The target is a response regulatory domain-containing protein from Bacteroidales.

Target sequence: MEPEKRPIILIAEDDESNYLLLFALLKRDYQIIHAHDGIEAIQLFKNFPPDAILMDIKMPHMDGLTAMQTIREIDHDIPIIVVSAYAYEQDKQTAYSCGCNAYIMKPVDAKKLTSTISLLLSIKEHHISIH

Starting antibody Fv, numbered sequentially along each chain: VH: QVQLQESGAGLVKPSETLSLTCGVAGGSISGHWWSWIRQPPGKGLEWIGEIDDSGWTDYNPSLKSRVTISVDTSKSQFSLKLSSVTAADTAVYYCARGGDGPGLSLAFLYWGQGTLVTVSS VL: DIQMTQSPSILSASVGDRVTITCRASQSGVIGPAWYQQKPGKAPTLVIYDADTLASGVPSRFSGTESGTEFTLTISSLQPDDFATYYCQQMFVDLLTFGQGTKLEIK

Predicted complex (target, then binder):
Amino acid sequence: MEPEKRPIILIAEDDESNYLLLFALLKRDYQIIHAHDGIEAIQLFKNFPPDAILMDIKMPHMDGLTAMQTIREIDHDIPIIVVSAYAYEQDKQTAYSCGCNAYIMKPVDAKKLTSTISLLLSIKEHHISIH
Amino acid sequence: QVQLQESGAGLVKPSETLSLTCGVAGGSISGHWWSWIRQPPGKGLEWIGEIDDSGWTDYNPSLKSRVTISVDTSKSQFSLKLSSVTAADTAVYYCARGGDGPGLSLAFLYWGQGTLVTVSS
Amino acid sequence: DIQMTQSPSILSASVGDRVTITCRASQSGVIGPAWYQQKPGKAPTLVIYDADTLASGVPSRFSGTESGTEFTLTISSLQPDDFATYYCQQMFVDLLTFGQGTKLEIK
């Protein structure tokens, strides 16, 4: 029998079209929770703890950098992948300084995104097992 | 390993409802998305829609108004109903599932044998 | 609306030939390109997934490539078992679509 457990991915994305693309890519391998802004991302993180987070930077009410910083005050280890239209190295460095584990530029490369998620979840699983 | 088998009536009258069931063996129905795909004789493949084990569905927009897909996890089955059929709905109907893991899950690795449904007076 | 065009519709070739089948999407953003082989009276079987990865048990003479919105299936040295109909598949958002098919016939 195959394992029936699928990791939970929280996707913080305000643009419905961008969210639907990520959902279609990931829905068969992961359970998906959708946050429409940074505030909702924090609320969902606290109430339905995910295994990893995909975080857009530019969102209404609270941006992804602020949301990520807030989550890092609670959970230092959860994988956070920033997905962003911003291409400059300074934007990437800023995201890492706020606590992301990976930075993926839009338009999203499907193989790069899925391999990054798998790698980061594998590292988290190994860390937990070492306990 | 995973085996899929379509069943149902092979002849349906125009304006009636086509109804098919896919039995799932050799694996769990839970944790997967399950598709119906059809092929008119001598023509190409058309994706009809899909369902997960919680009952969430996605349908081909061209068929959405006439399609219902359902799942019964206790029987390891999922089903297709297509209402108001015409001769254009005559096809071989397949049930299918994606493979496991990123990439392979976006492709149909497991297929039923297919069952011909003819819409005729 | 995204459209997908598979070419050619019919391909005549001989054993030993190198053949190429092409599928083009009308716009970018398609994910998970796949290729299927279908013989008369049987369900399709997966040949290539994720644009360029061979499905388990598929001979290495099959290959897939991707460039922009164009996806290709190549058979480097055609064998008798390879005469069949081939379909590409792609996904855009929540819509799965198949190409219209390429019938690969013996010359």

All structures and binding effects here are computed predictions, not measurements.

## Step 1: Light-chain Met91

We begin with leucine in place of light-chain Met91, which rests against target Ala24 from CDR-L3. The takeaway: predicted binding improves, and this variant becomes the parent, the design that later steps build on. Leucine keeps the Ala24 contact, while heavy-chain Ser105 stops packing against target Arg28. These contacts don't explain the gain, though a less flexible side chain may help.

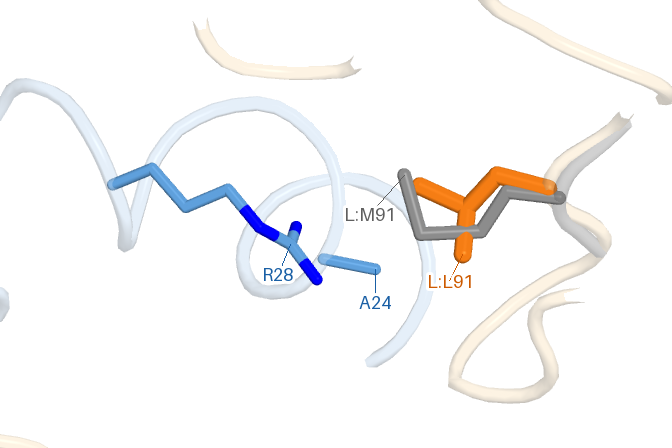
Leucine (orange) in place of light-chain Met91 (gray), with target Ala24 and Arg28 in blue. These views use one predicted model apiece and draw its polar contacts as dashes; only those that persist from model to model count as bonds in the text.

## Step 2: Light-chain Asp94

Next is phenylalanine in place of light-chain Asp94, a CDR-L3 residue grazing target Ala24. With this substitution, binding is expected to go down, so the parent stays. The ring reaches target Leu20, but that hydrophobic contact apparently doesn't make up for the added bulk or lost charge.

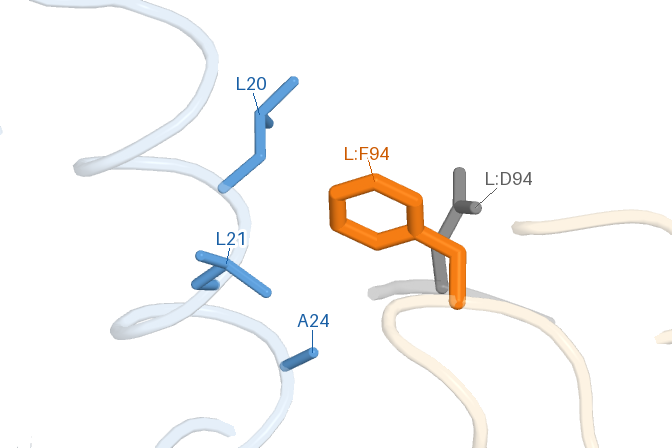
Phenylalanine in place of light-chain Asp94, with target Leu20, Leu21 and Ala24.

## Step 3: Heavy-chain Leu106

Serine goes in place of heavy-chain Leu106, which brushes target Ala24, Leu25 and Arg28 from CDR-H3. If this goes ahead, the parent is predicted to remain by far the better binder. The variant has no reliable modelled pose. Leucine may fill space that small, polar serine cannot.

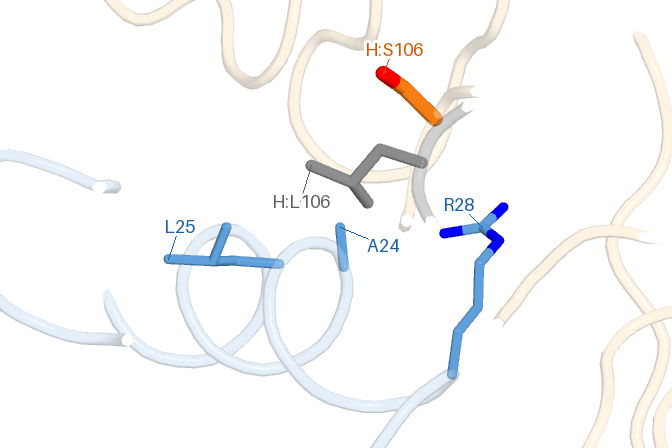
Serine in place of heavy-chain Leu106, overlaid on the parent's pose, with target Ala24, Leu25 and Arg28.

## Step 4: Heavy-chain Asp52

In CDR-H2, tyrosine goes in place of heavy-chain Asp52, which just reaches target Arg6. Here the substitution sharply lowers predicted binding and is dropped. No trustworthy pose emerges, but a small acid plausibly suits the nearby arginine better than a bulky ring does.

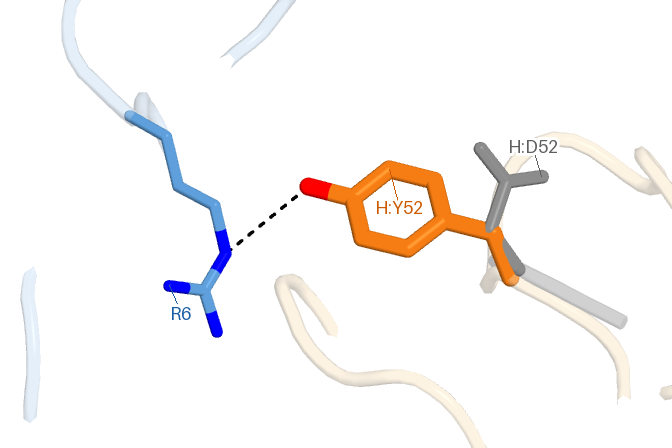
Tyrosine in place of heavy-chain Asp52, with target Arg6.

## Step 5: Heavy-chain Asp100

Now comes arginine in place of heavy-chain Asp100, a CDR-H3 residue with no consistent target contact in the parent. The takeaway: modelled binding holds steady, and the parent stays. Arginine lies against target Arg6 and Asp29, while heavy-chain Pro102 loses its Asp29 contact. That loss and repulsion from Arg6 may cancel the new packing.

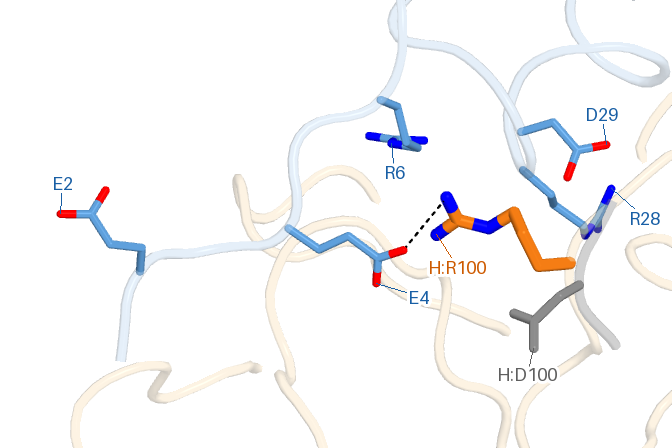
Arginine in place of heavy-chain Asp100, with target residues including Arg6 and Asp29.

## Step 6: Light-chain Thr53

This step puts valine in place of light-chain Thr53, which skims target Lys111 from CDR-L2. If it is applied, binding is expected to stay flat, so threonine remains. Valine makes no lasting target contact, suggesting that the original touch contributes little.

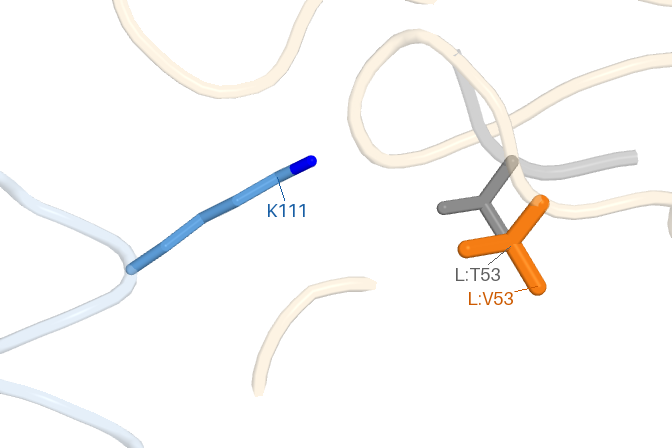
Valine in place of light-chain Thr53, with target Lys111.

## Step 7: Heavy-chain Ser30 and light-chain Ile31

Two substitutions arrive together: arginine in place of heavy-chain Ser30 in CDR-H1, and methionine in place of light-chain Ile31 in CDR-L1. The serine has no stable target contact, while the isoleucine sits against target Leu25. If both go ahead, the parent is predicted to be outperformed, so both carry forward.

The arginine finds no stable partner either, while methionine contacts target Leu21, Leu25 and Ala110. Removing a stiff, branched isoleucine may help the loop fit this hydrophobic patch, but neither substitution can take the credit alone.

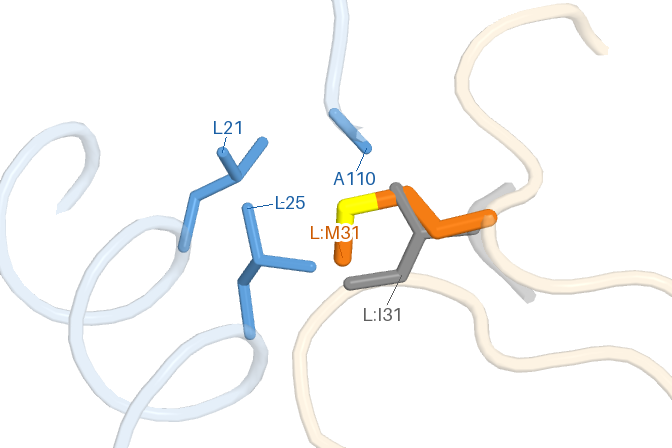
Methionine in place of light-chain Ile31, with target Leu21, Leu25 and Ala110.

## Step 8: Heavy-chain Ser105

Glutamate goes in place of heavy-chain Ser105, a CDR-H3 residue that hydrogen-bonds to target Asp29. Here the change greatly lowers computed binding, and serine stays. The variant cannot be placed on the target with confidence. A likely cause is trading a hydrogen-bond donor for a negative charge beside an acid.

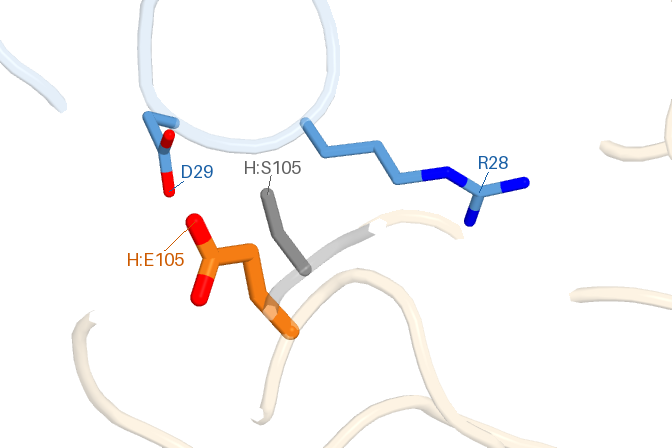
Glutamate in place of heavy-chain Ser105, with target Arg28 and Asp29.

## Step 9: Heavy-chain Ser54

Next is threonine in place of heavy-chain Ser54, a CDR-H2 residue without a regular partner on the target. The takeaway: predicted binding is about level, and the parent stays. Threonine has no such partner either, so its extra methyl group probably matters little.

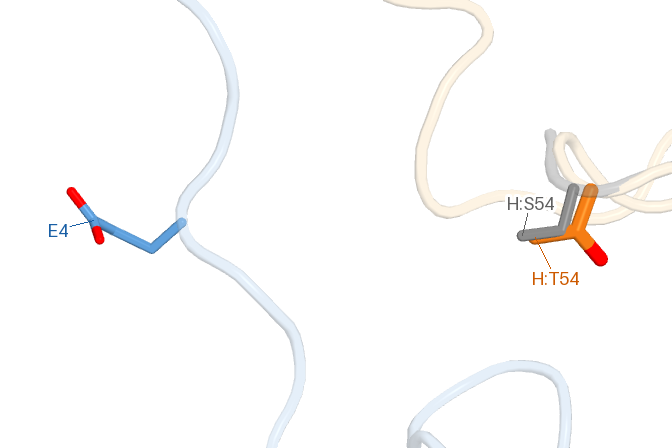
Threonine in place of heavy-chain Ser54, with target Glu4.

## Step 10: Heavy-chain Gly31

In CDR-H1, leucine goes in place of heavy-chain Gly31, which lightly touches target Arg6. With this applied, binding is expected to go down steeply, so glycine remains. Leucine presses against target Glu4. A greasy side chain may suit this charged stretch poorly, or the loop may need glycine's backbone freedom.

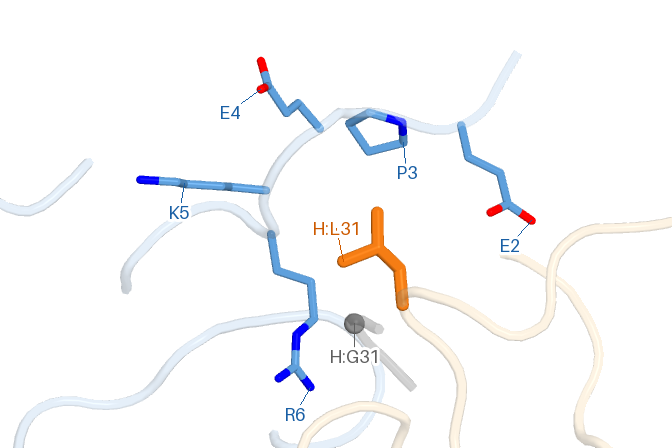
Leucine in place of heavy-chain Gly31, with target Glu2 through Arg6.

## Step 11: Heavy-chain Leu106 again

This time valine goes in place of heavy-chain Leu106, which in the current parent leans on target Arg28. If this goes ahead, the parent is predicted to remain much the better binder. Valine only grazes Arg28 and the pose shifts. Target Lys111 loses both its packing with light-chain Asp50 and its salt bridge with light-chain Asp52. Together with the serine result, this suggests that leucine's length and shape help seat the antibody.

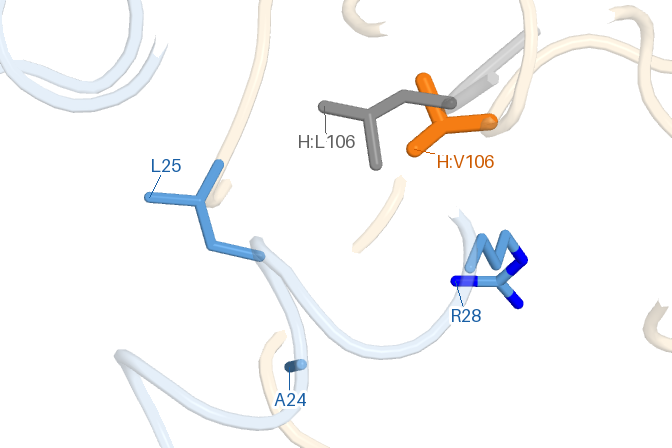
Valine in place of heavy-chain Leu106, with target Ala24, Leu25 and Arg28.

## Step 12: Light-chain Met31

Glycine goes in place of light-chain Met31, which lies across target Leu21, Leu25 and Ala110. Here the substitution raises predicted binding and gives a new parent. Glycine only brushes Leu25 and Ala110, but light-chain Val30 gains packing against target Leu25, as does light-chain Val93 against target Leu21. Less bulk and a freer backbone may let these neighbours settle closer.

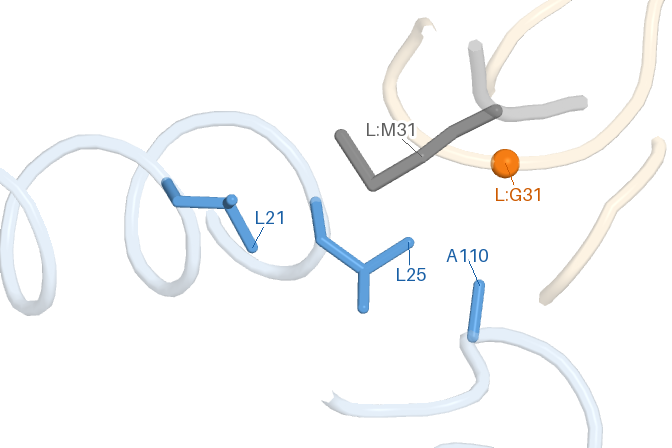
Glycine in place of light-chain Met31, with target Leu21, Leu25 and Ala110.

## Step 13: Light-chain Val30

Next door in CDR-L1, isoleucine goes in place of light-chain Val30, which contacts target Ala24 and Leu25. The takeaway: modelled binding deteriorates, and valine stays. Isoleucine keeps Ala24 but trades Leu25 for Leu21, so the extra carbon may disturb a close fit.

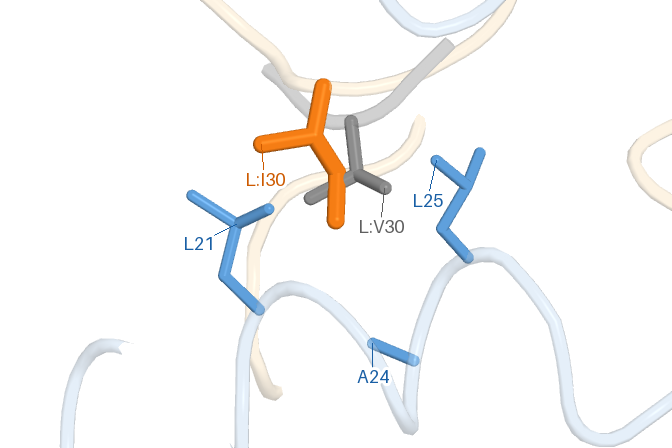
Isoleucine in place of light-chain Val30, with target Leu21, Ala24 and Leu25.

## Step 14: Light-chain Leu96

Isoleucine goes in place of light-chain Leu96, which skims target Arg28 from CDR-L3. If this is applied, binding is expected to stay flat, so the parent is kept. Isoleucine touches Arg28 just as lightly, suggesting that either shape fits.

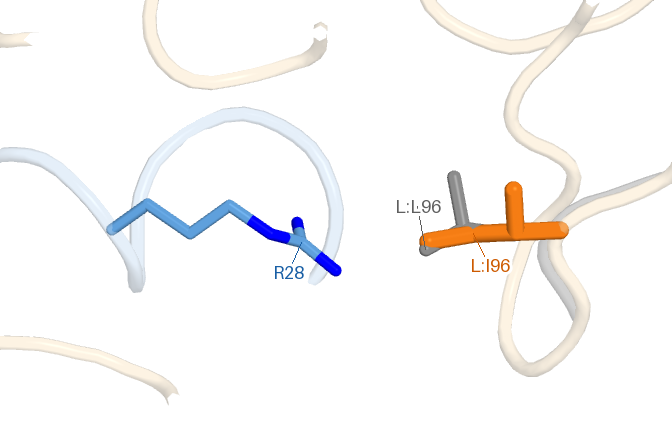
Isoleucine in place of light-chain Leu96, with target Arg28.

## What the predictions favor

The best design is the variant from step 12, predicted to bind far better than the start. It carries heavy-chain Arg30, whose effect is never isolated, plus light-chain Gly31 and Leu91.

Its sequence: VH: QVQLQESGAGLVKPSETLSLTCGVAGGSIRGHWWSWIRQPPGKGLEWIGEIDDSGWTDYNPSLKSRVTISVDTSKSQFSLKLSSVTAADTAVYYCARGGDGPGLSLAFLYWGQGTLVTVSS VL: DIQMTQSPSILSASVGDRVTITCRASQSGVGGPAWYQQKPGKAPTLVIYDADTLASGVPSRFSGTESGTEFTLTISSLQPDDFATYYCQQLFVDLLTFGQGTKLEIK

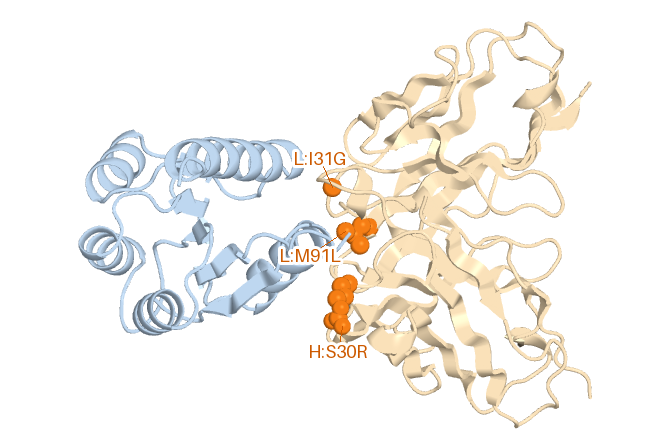
The whole final complex, with the target pale blue, the binder pale orange and side chains that differ from the start as orange spheres.

Around target Lys27, Arg28 and Asp29, the predictions favor complementary charges and hydrogen bonds. Heavy-chain Glu50 forms salt bridges with both basic residues, Asp58 adds one to Lys27, and Trp33 lies against the pair. Target Asp29 takes hydrogen bonds from heavy-chain Ser105 and the Gly101 backbone, with Pro102 packed alongside. Light-chain Asp50 and Asp52 meet target Lys111.

For the hydrophobic helix face of target Leu20, Leu21, Ala24 and Leu25, they favor modest aliphatic side chains: light-chain Val30 and Val93, accompanied by leucine at 91 and glycine at 31.

They also favor keeping heavy-chain Leu106 over shorter replacements, and avoiding bulk at heavy-chain 31 and 52, an acid at heavy-chain 105, isoleucine at light-chain 30 and phenylalanine at light-chain 94. On this target, how a side chain lets its neighbours sit appears to matter as much as what it touches itself.